Biochemist: The target is bacterial Immunity protein 10: MAKVNFKANVSHASKNSKDNYYMVGFANDKYDVDNYILFQKPITLRTDDDPDADINGLYAECNGDQCYNQVKKIIMTNGKFEIEVSDSLITVDISNIKLNKRIIGYMKEIFGDLLELKLTKEIVNKA

The starting nanobody, numbered sequentially along its chain, is: DVQLQASGGGSVQAGGSLRLSCVASQNIISGGVAGWYRQVPGSQRERVALITFVGINYAGSVEGRFTISRDNAKNSIYLQMNNLKPEDSAVYYCRATFRGGYWGQGTQVTVSS

A model of the two together, with the target as the first chain:
């Protein structure tokens, strides 16, 4: 993946049991999507063997550049979402995104131990 | 082994309609980003219509005339093209990004005056 920095104005998090995936993502705009990052992970392991890809792993895509199982670490703060992938760093300004329990829950499900949350008590205490 | 096969192109007079289909050999279109791009010789491939995780996006030049849809049960993506113009003439390519990045081989659309 290329080194990318952008500001997100929309977010998405979902579980699709019919199609067997969790998905989270950020995009710059909902009508004119020039910059985005998305992540997908199977809810249950697939037995469909494709020898050229690990379809049971963590899928990541940023602006058309894709990878499987190459995300090393994700750090989320109050206004930043930082992704270490291979030898690259992707930084998303999420200061316009309202983080809620649903988004955080899906991130924990998808990223597991790769996710480091560095949220201040201000966000946690904001009711 | 995983393939996207685009079809439904052809020649039509201005004002006419065409429906493009893109069929996947496996379930690769149910999530992620799926859609259609087009290319005229000598130009970069341009975005036409995408189903994304935040919504459906159309290029401004086709908004109101083209409709994209996805049928997950048939592993298919469609592009209904109405009120076609000569400027819509191009090779149309489908793309799907669920479980990987895939391109179709393209289908030619030719709109004459």
């Amino acid at each position: 993946m290329a080194k990318v920095n952008f500001k997100a104005n929309v977010s998405h998090a979902s579980k699709n049991s019919k199609d067997n995936y969790y998905m989270v993502g950020f995009a710059n705009d909902k009508y004119d999507v020039d910059n985005y990052i998305l992540f997908q992970k199977p809810i249950t392991l697939r037995t469909d063997d494709d020898p050229d890809a690990d379809i049971n792993g963590l899928y990541a895509e940023c602006n058309g550049d894709q990878c499987y199982n190459q995300v090393k670490k994700i750090i989320m703060t109050n206004g930043k979402f930082e992704i270490e992938v291979s030898d690259s760093l992707i930084t998303v300004d999420i200061s316009n995104i309202k983080l809620n329990k649903r988004i955080i829950g899906y991130m924990k499900e998808i990223f597991g131990d790769l996710l480091e949350l560095k949220l201040t008590k201000e966000i946690v205490n904001k009711a | 082994d995983v393939q996207l096969q685009a079809s439904g192109g052809g020649s039509v007079q201005a004002g006419g309609s065409l429906r493009l289909s893109c069929v996947a050999s496996q379930n690769i279109i149910s999530g992620g980003v799926a859609g259609w791009y087009r290319q005229v010789p000598g130009s970069q491939r341009e975005r036409v219509a995408l189903i994304t995780f935040v919504g459906i996006n159309y290029a401004g030049s086709v908004e109101g005339r083209f409709t994209i849809s996805r049928d997950n049960a048939k592993n298919s993506i469609y592009l209904q093209m109405n009120n076609l113009k000569p400027e819509d003439s191009a090779v149309y390519y489908c793309r799907a990004t669920f479980r990987g990045g895939y391109w179709g081989q393209g289908t030619q659309v030719t709109v004459s005056s």

Structural biologist: All the structures and outcomes here are computed predictions, untested by experiment.

Biochemist: In the first trial, does T97Y bind more tightly than the starting design?

Structural biologist: Yes, it is predicted to, and it becomes the baseline. In CDR3, Thr97 hydrogen-bonds to target Glu61, whereas the tyrosine lies against Glu61 and Gly64. The nanobody also shifts, gaining CDR1 contacts with target Gln40, Tyr59 and Glu61, so the benefit may come from that repositioning.

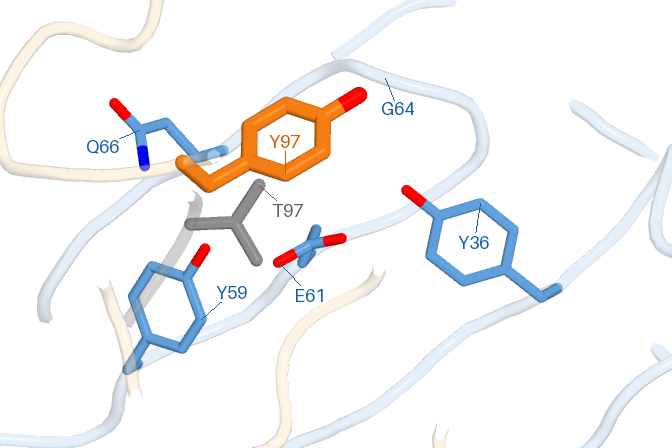
T97Y near target Tyr59, Glu61 and Gly64, with the old side chain gray, the new one orange and target residues blue. Here and below, any dashes link polar atoms that lie close in one sampled model; only those that persist from model to model count as bonds in the text.

Biochemist: Would F98H count as affinity-maturing?

Structural biologist: No, predicted affinity erodes, so Phe98 stays. This CDR3 residue bonds to target Gln66 through its backbone, and with histidine no reliable binding position emerges. Histidine has the same backbone, so that contact doesn't explain the loss.

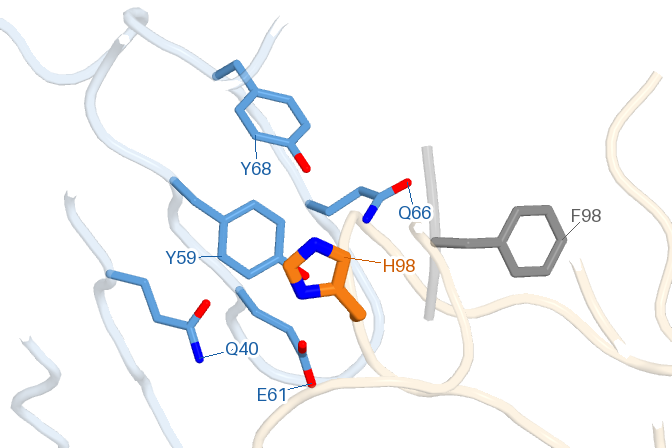
F98H laid onto the baseline's pose, near target Gln40, Tyr59 and Gln66.

Biochemist: Does binding survive G31K with Y97S intact?

Structural biologist: Yes, it improves greatly in the prediction, and both enter the baseline. In CDR1, Gly31 only grazes the target, while lysine forms a salt bridge with target Asp19 and a backbone hydrogen bond to Gln40. Ser97 rests against target Tyr59 and hydrogen-bonds to Glu61, and the nanobody shifts again. The charge pairing is a plausible help, but neither substitution can be credited alone.

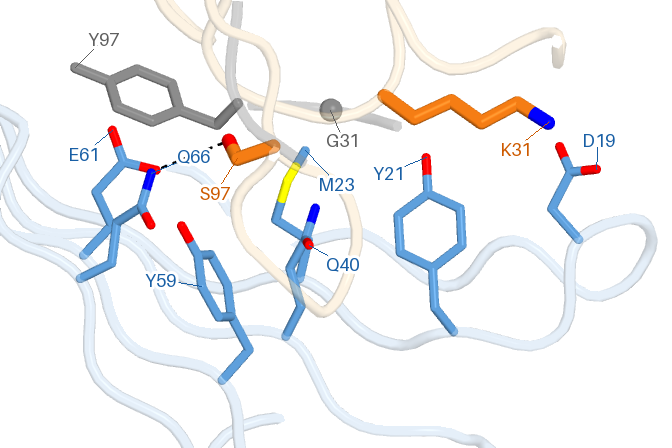
G31K and Y97S with target Asp19, Gln40, Tyr59 and Glu61.

Biochemist: How does Y102Q affect recognition of the target?

Structural biologist: Predicted recognition suffers badly, so we keep Tyr102. It ends CDR3 and only brushes target Gln66, while glutamine makes no lasting contact. Elsewhere, binder Ser97 loses its bond to target Glu61, and binder Arg99 its bond to target Asn20. The ring may help by supporting the loop.

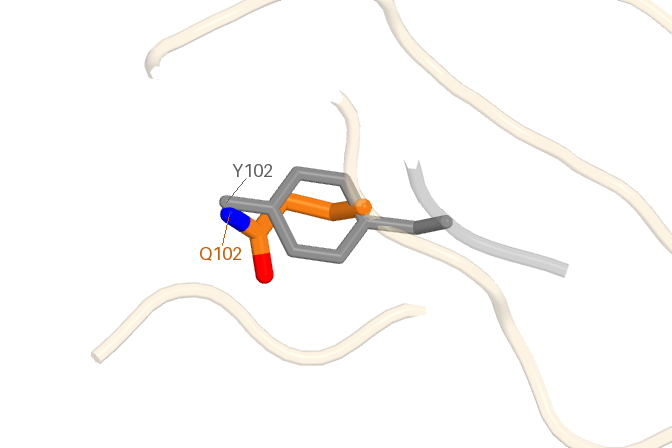
Y102Q, with no target residue near enough to be drawn.

Biochemist: Would S97T leave the nanobody binding any differently?

Structural biologist: Essentially no differently, by the prediction, and Ser97 stays. Both residues touch target Tyr59 and hydrogen-bond to Glu61, so the extra methyl group seems to fit without adding much.

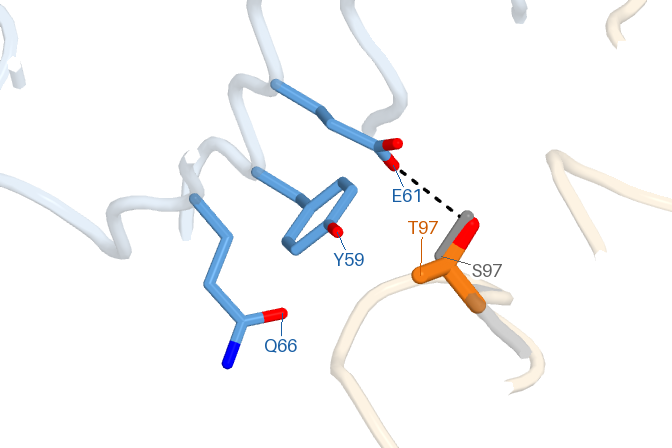
S97T beside target Tyr59, Glu61 and Gln66.

Biochemist: What happens to binding with R99F?

Structural biologist: It is expected to improve, and Phe99 joins the baseline. In CDR3, Arg99 lies against target Tyr21 and Pro42 and hydrogen-bonds to the Asn20 backbone. Phenylalanine gives up that bond but nestles among Tyr21, Gln40, Lys41 and Pro42, keeping the backbone bond to Gln40. A neutral ring probably suits the tyrosine and proline surfaces, and it removes a positive charge near target Lys41 and Arg46.

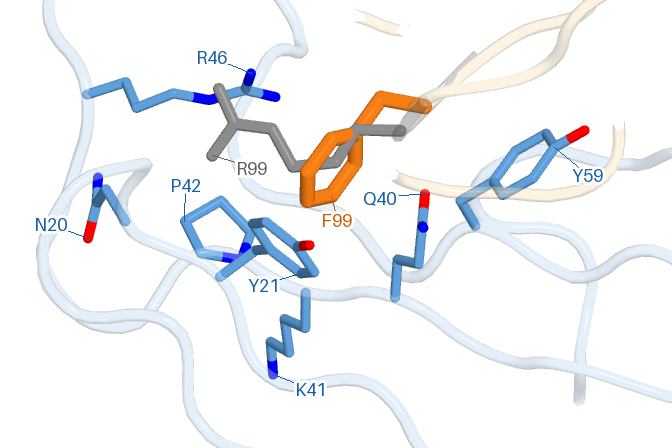
R99F among target Tyr21, Gln40, Lys41, Pro42 and Arg46.

Biochemist: Does the variant with V33L and S97R bind more tightly than the baseline?

Structural biologist: No, it is predicted to bind far less tightly, and neither is kept. In the baseline, CDR1's Val33 sits against target Tyr36, and Ser97 bonds to target Glu61. The variant has no dependable placement. Both side chains grow, so crowding is possible, but this trial cannot separate them.

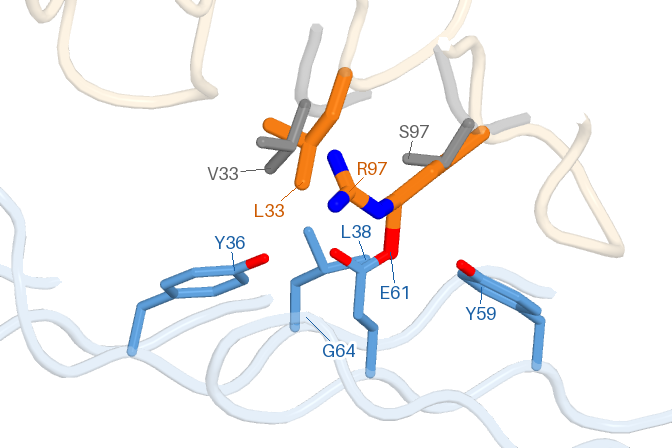
V33L and S97R near target Tyr36, Leu38, Tyr59 and Glu61.

Biochemist: Would G100I mature affinity?

Structural biologist: No, computed affinity falls sharply, so Gly100 remains. Either residue at this CDR3 position only skims target Tyr59 and Gln66, but with isoleucine, neighbouring Phe98 loses contact with target Gln40. The loop may need a backbone shape that glycine adopts easily and a branched residue resists.

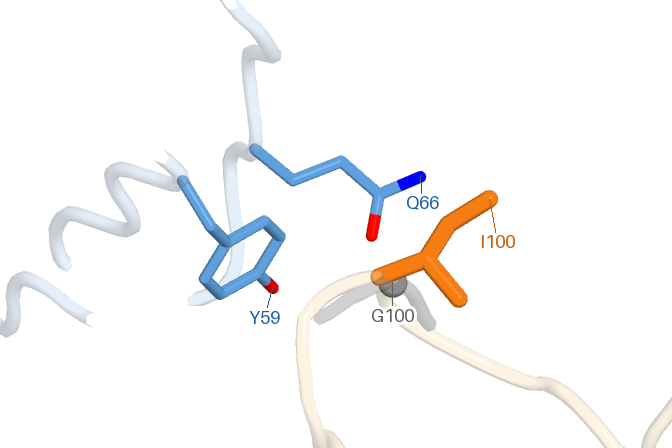
G100I near target Tyr59 and Gln66.

Biochemist: Does binding stay intact with V33L alone?

Structural biologist: No, modelled binding weakens greatly, and we retain valine. Leucine keeps the contact with target Tyr36 and reaches Leu38 too, but binder Phe98 loses target Gln40, and binder Asn57 its bond to target Asp34. The longer side chain may nudge the interface out of register. It could also account for the earlier pair's result, leaving Arg97's effect unknown.

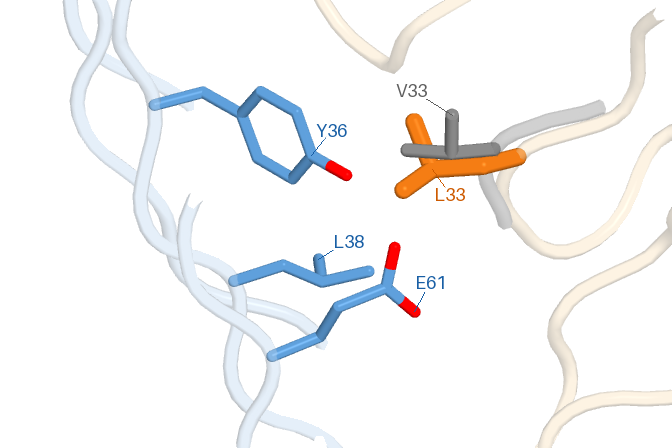
V33L beside target Tyr36, Leu38 and Glu61.

Biochemist: What do L50I and G55L together do to recognition?

Structural biologist: It suffers severely in the prediction, and both are dropped. In CDR2, Leu50 is at the fringe of target Tyr36, and Gly55 just meets target Lys30 and Val33. The variant finds no convincing docked position, and these light contacts don't reveal which substitution is responsible.

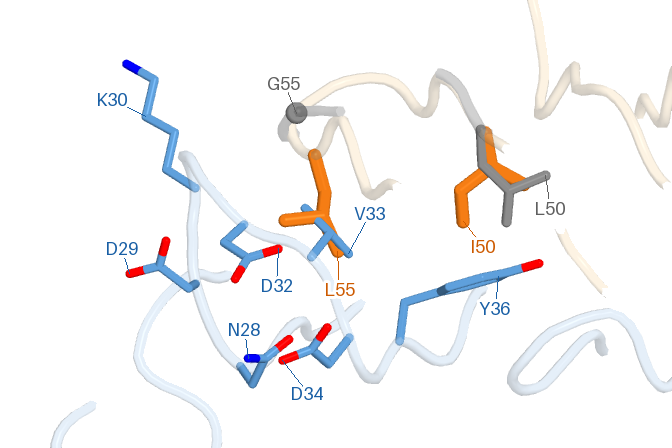
L50I and G55L laid onto the baseline's pose, near target Lys30, Val33 and Tyr36.

Biochemist: Would V54A with F99N change how the nanobody binds?

Structural biologist: Yes, predicted binding is much weaker, so the baseline stands. In CDR2, alanine still touches target Val10, as Val54 does. Asn99 keeps the Gln40 backbone bond and the Pro42 contact, but loses the ring's packing against target Tyr21, Gln40 and Lys41. That looks costly, though the smaller residue at 54 may share the blame.

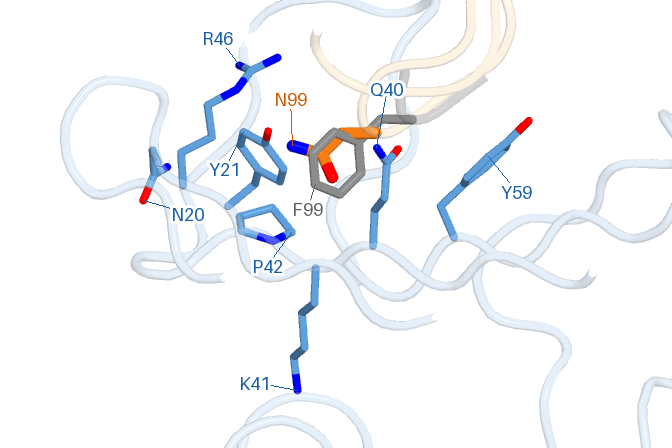
F99N among target Tyr21, Gln40, Lys41 and Pro42.

Biochemist: What happens when the binder carries K31W?

Structural biologist: Binding is expected to deteriorate greatly, so Lys31 stays. Tryptophan spreads over target Ser14, Asn16, Tyr21 and Met23, but forfeits the Asp19 salt bridge and the backbone bond to Gln40. Those polar links appear to be worth more than the added surface.

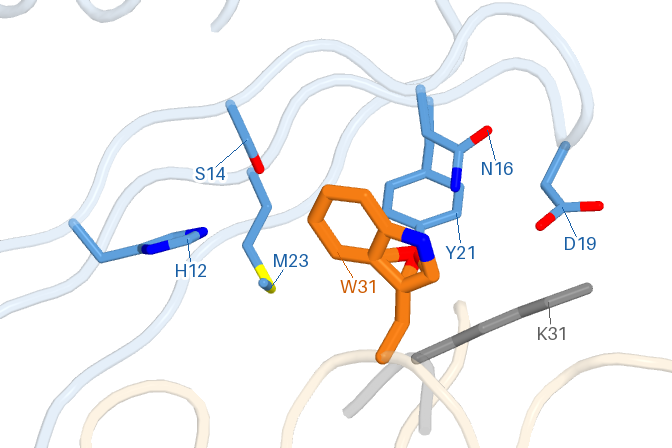
K31W near target Ser14, Asn16, Asp19, Tyr21 and Met23.

Biochemist: Does G55M bind more tightly than the baseline?

Structural biologist: No, far less tightly in the model, and it is discarded. Gly55 sits lightly against the target loop bearing Lys30 and Val33, and with methionine the complex has no well-defined arrangement. There may be no room for a long side chain, or CDR2 may need glycine to turn.

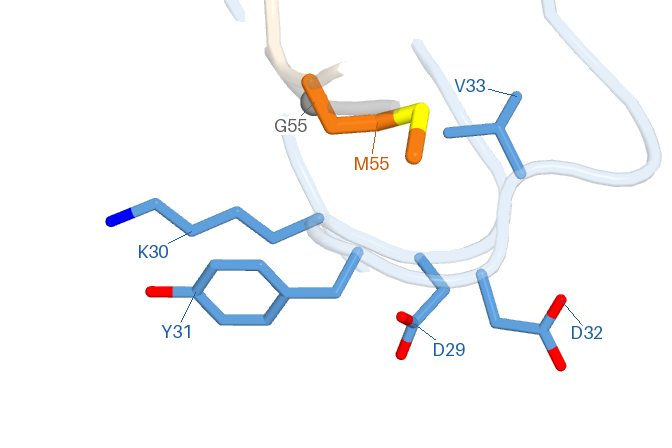
G55M beside target Asp29, Lys30, Tyr31 and Val33.

Biochemist: Would I56L with S97A be affinity-maturing?

Structural biologist: No, predicted affinity stays about flat, and the baseline is unchanged. CDR2 position 56 bonds backbone to backbone with target Val33, whichever side chain it carries. Ala97 loses the hydrogen bond to target Glu61, so that bond seems dispensable, unless the leucine compensates.

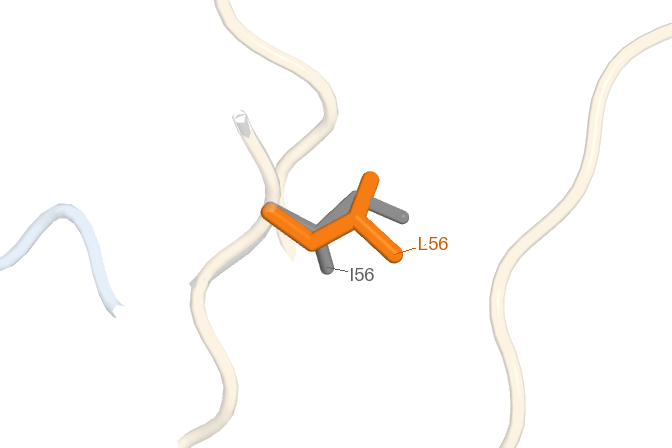
I56L, with no target residue near enough to be drawn.

Biochemist: Does binding survive G55L on its own?

Structural biologist: No, it is predicted to weaken drastically, so Gly55 stays. Glycine's light touch on target Lys30 and Val33 again gives way to no trustworthy placement. Leucine and methionine both fit the idea that space or backbone shape is limiting here, and L50I isn't needed to explain the earlier loss.

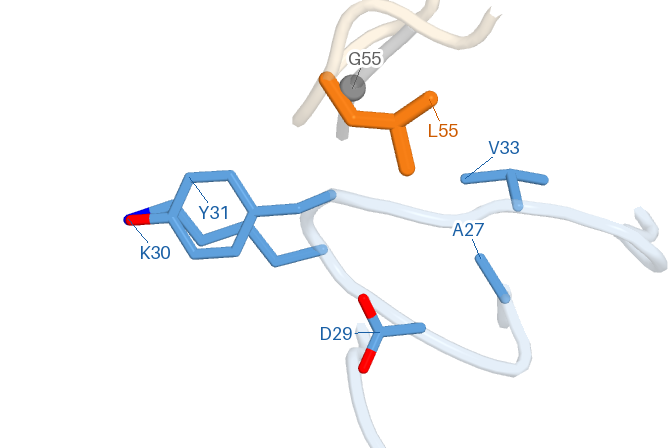
G55L beside target Ala27, Asp29, Lys30 and Val33.

Biochemist: How do S30D and N57S together affect recognition?

Structural biologist: Predicted recognition improves, and both are kept. In CDR1, neither Ser30 nor Asp30 holds a contact with the target. In CDR2, Ser57 preserves asparagine's packing and hydrogen bond to the backbone of target Val33, but loses the bond to Asp34. Binder Ser97 regains contact with target Tyr59. These changes don't clearly explain the gain or assign it to either substitution.

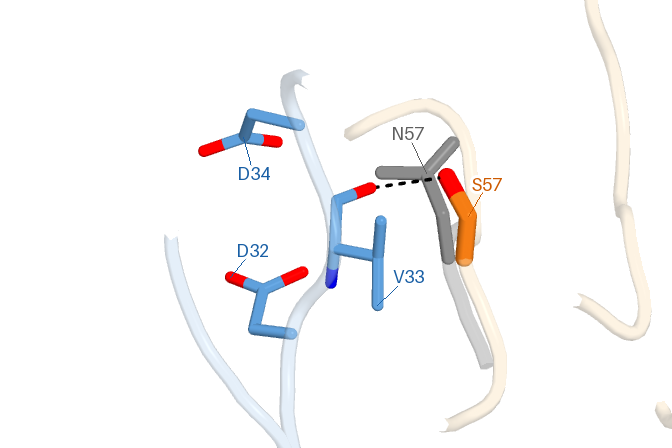
N57S beside target Asp32, Val33 and Asp34.

Biochemist: Which design is best overall?

Structural biologist: That one, which carries S30D, G31K, N57S, T97S and R99F. It has a confidently modelled interface and is predicted to bind far better than the starting design: DVQLQASGGGSVQAGGSLRLSCVASQNIIDKGVAGWYRQVPGSQRERVALITFVGISYAGSVEGRFTISRDNAKNSIYLQMNNLKPEDSAVYYCRASFFGGYWGQGTQVTVSS

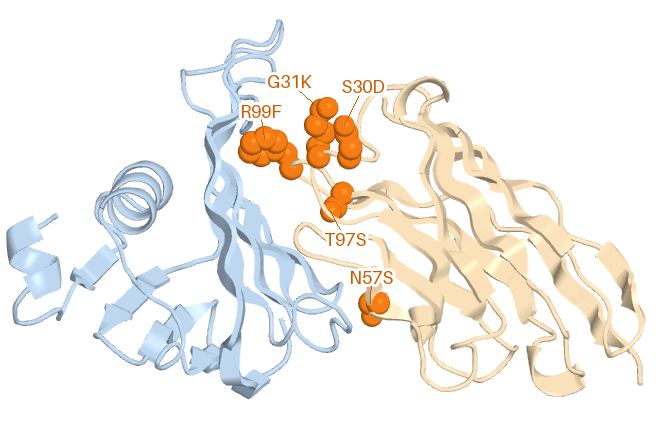
The final complex, with the target pale blue, the binder pale orange and side chains that differ from the start as orange spheres.

Biochemist: So what does this target want from a binder?

Structural biologist: The predictions favor aromatic rings on its strands, with polar links around them. Binder Phe99 covers target Tyr21, Lys41 and Pro42, with Phe98 alongside on Tyr21 and Gln40. Binder Phe53, never varied, lies across target His12, Phe26, Tyr36 and Leu38. Lysine at binder position 31 pairs with target Asp19, and binder Arg95, also never varied, pairs with Glu61.

Compact residues suit the other contact sites: valine at 33 against target Tyr36, serine or threonine at 97 near Glu61, and serine at 57, favored together with Asp30, against target Val33.

The predictions argue against bulk at binder Gly55 and Gly100, leucine at 33, tryptophan at 31, and polar replacements for Phe98, Tyr102 and probably Phe99. Even residues that hardly reach the target can matter, and extra contacts can cost more than they bring.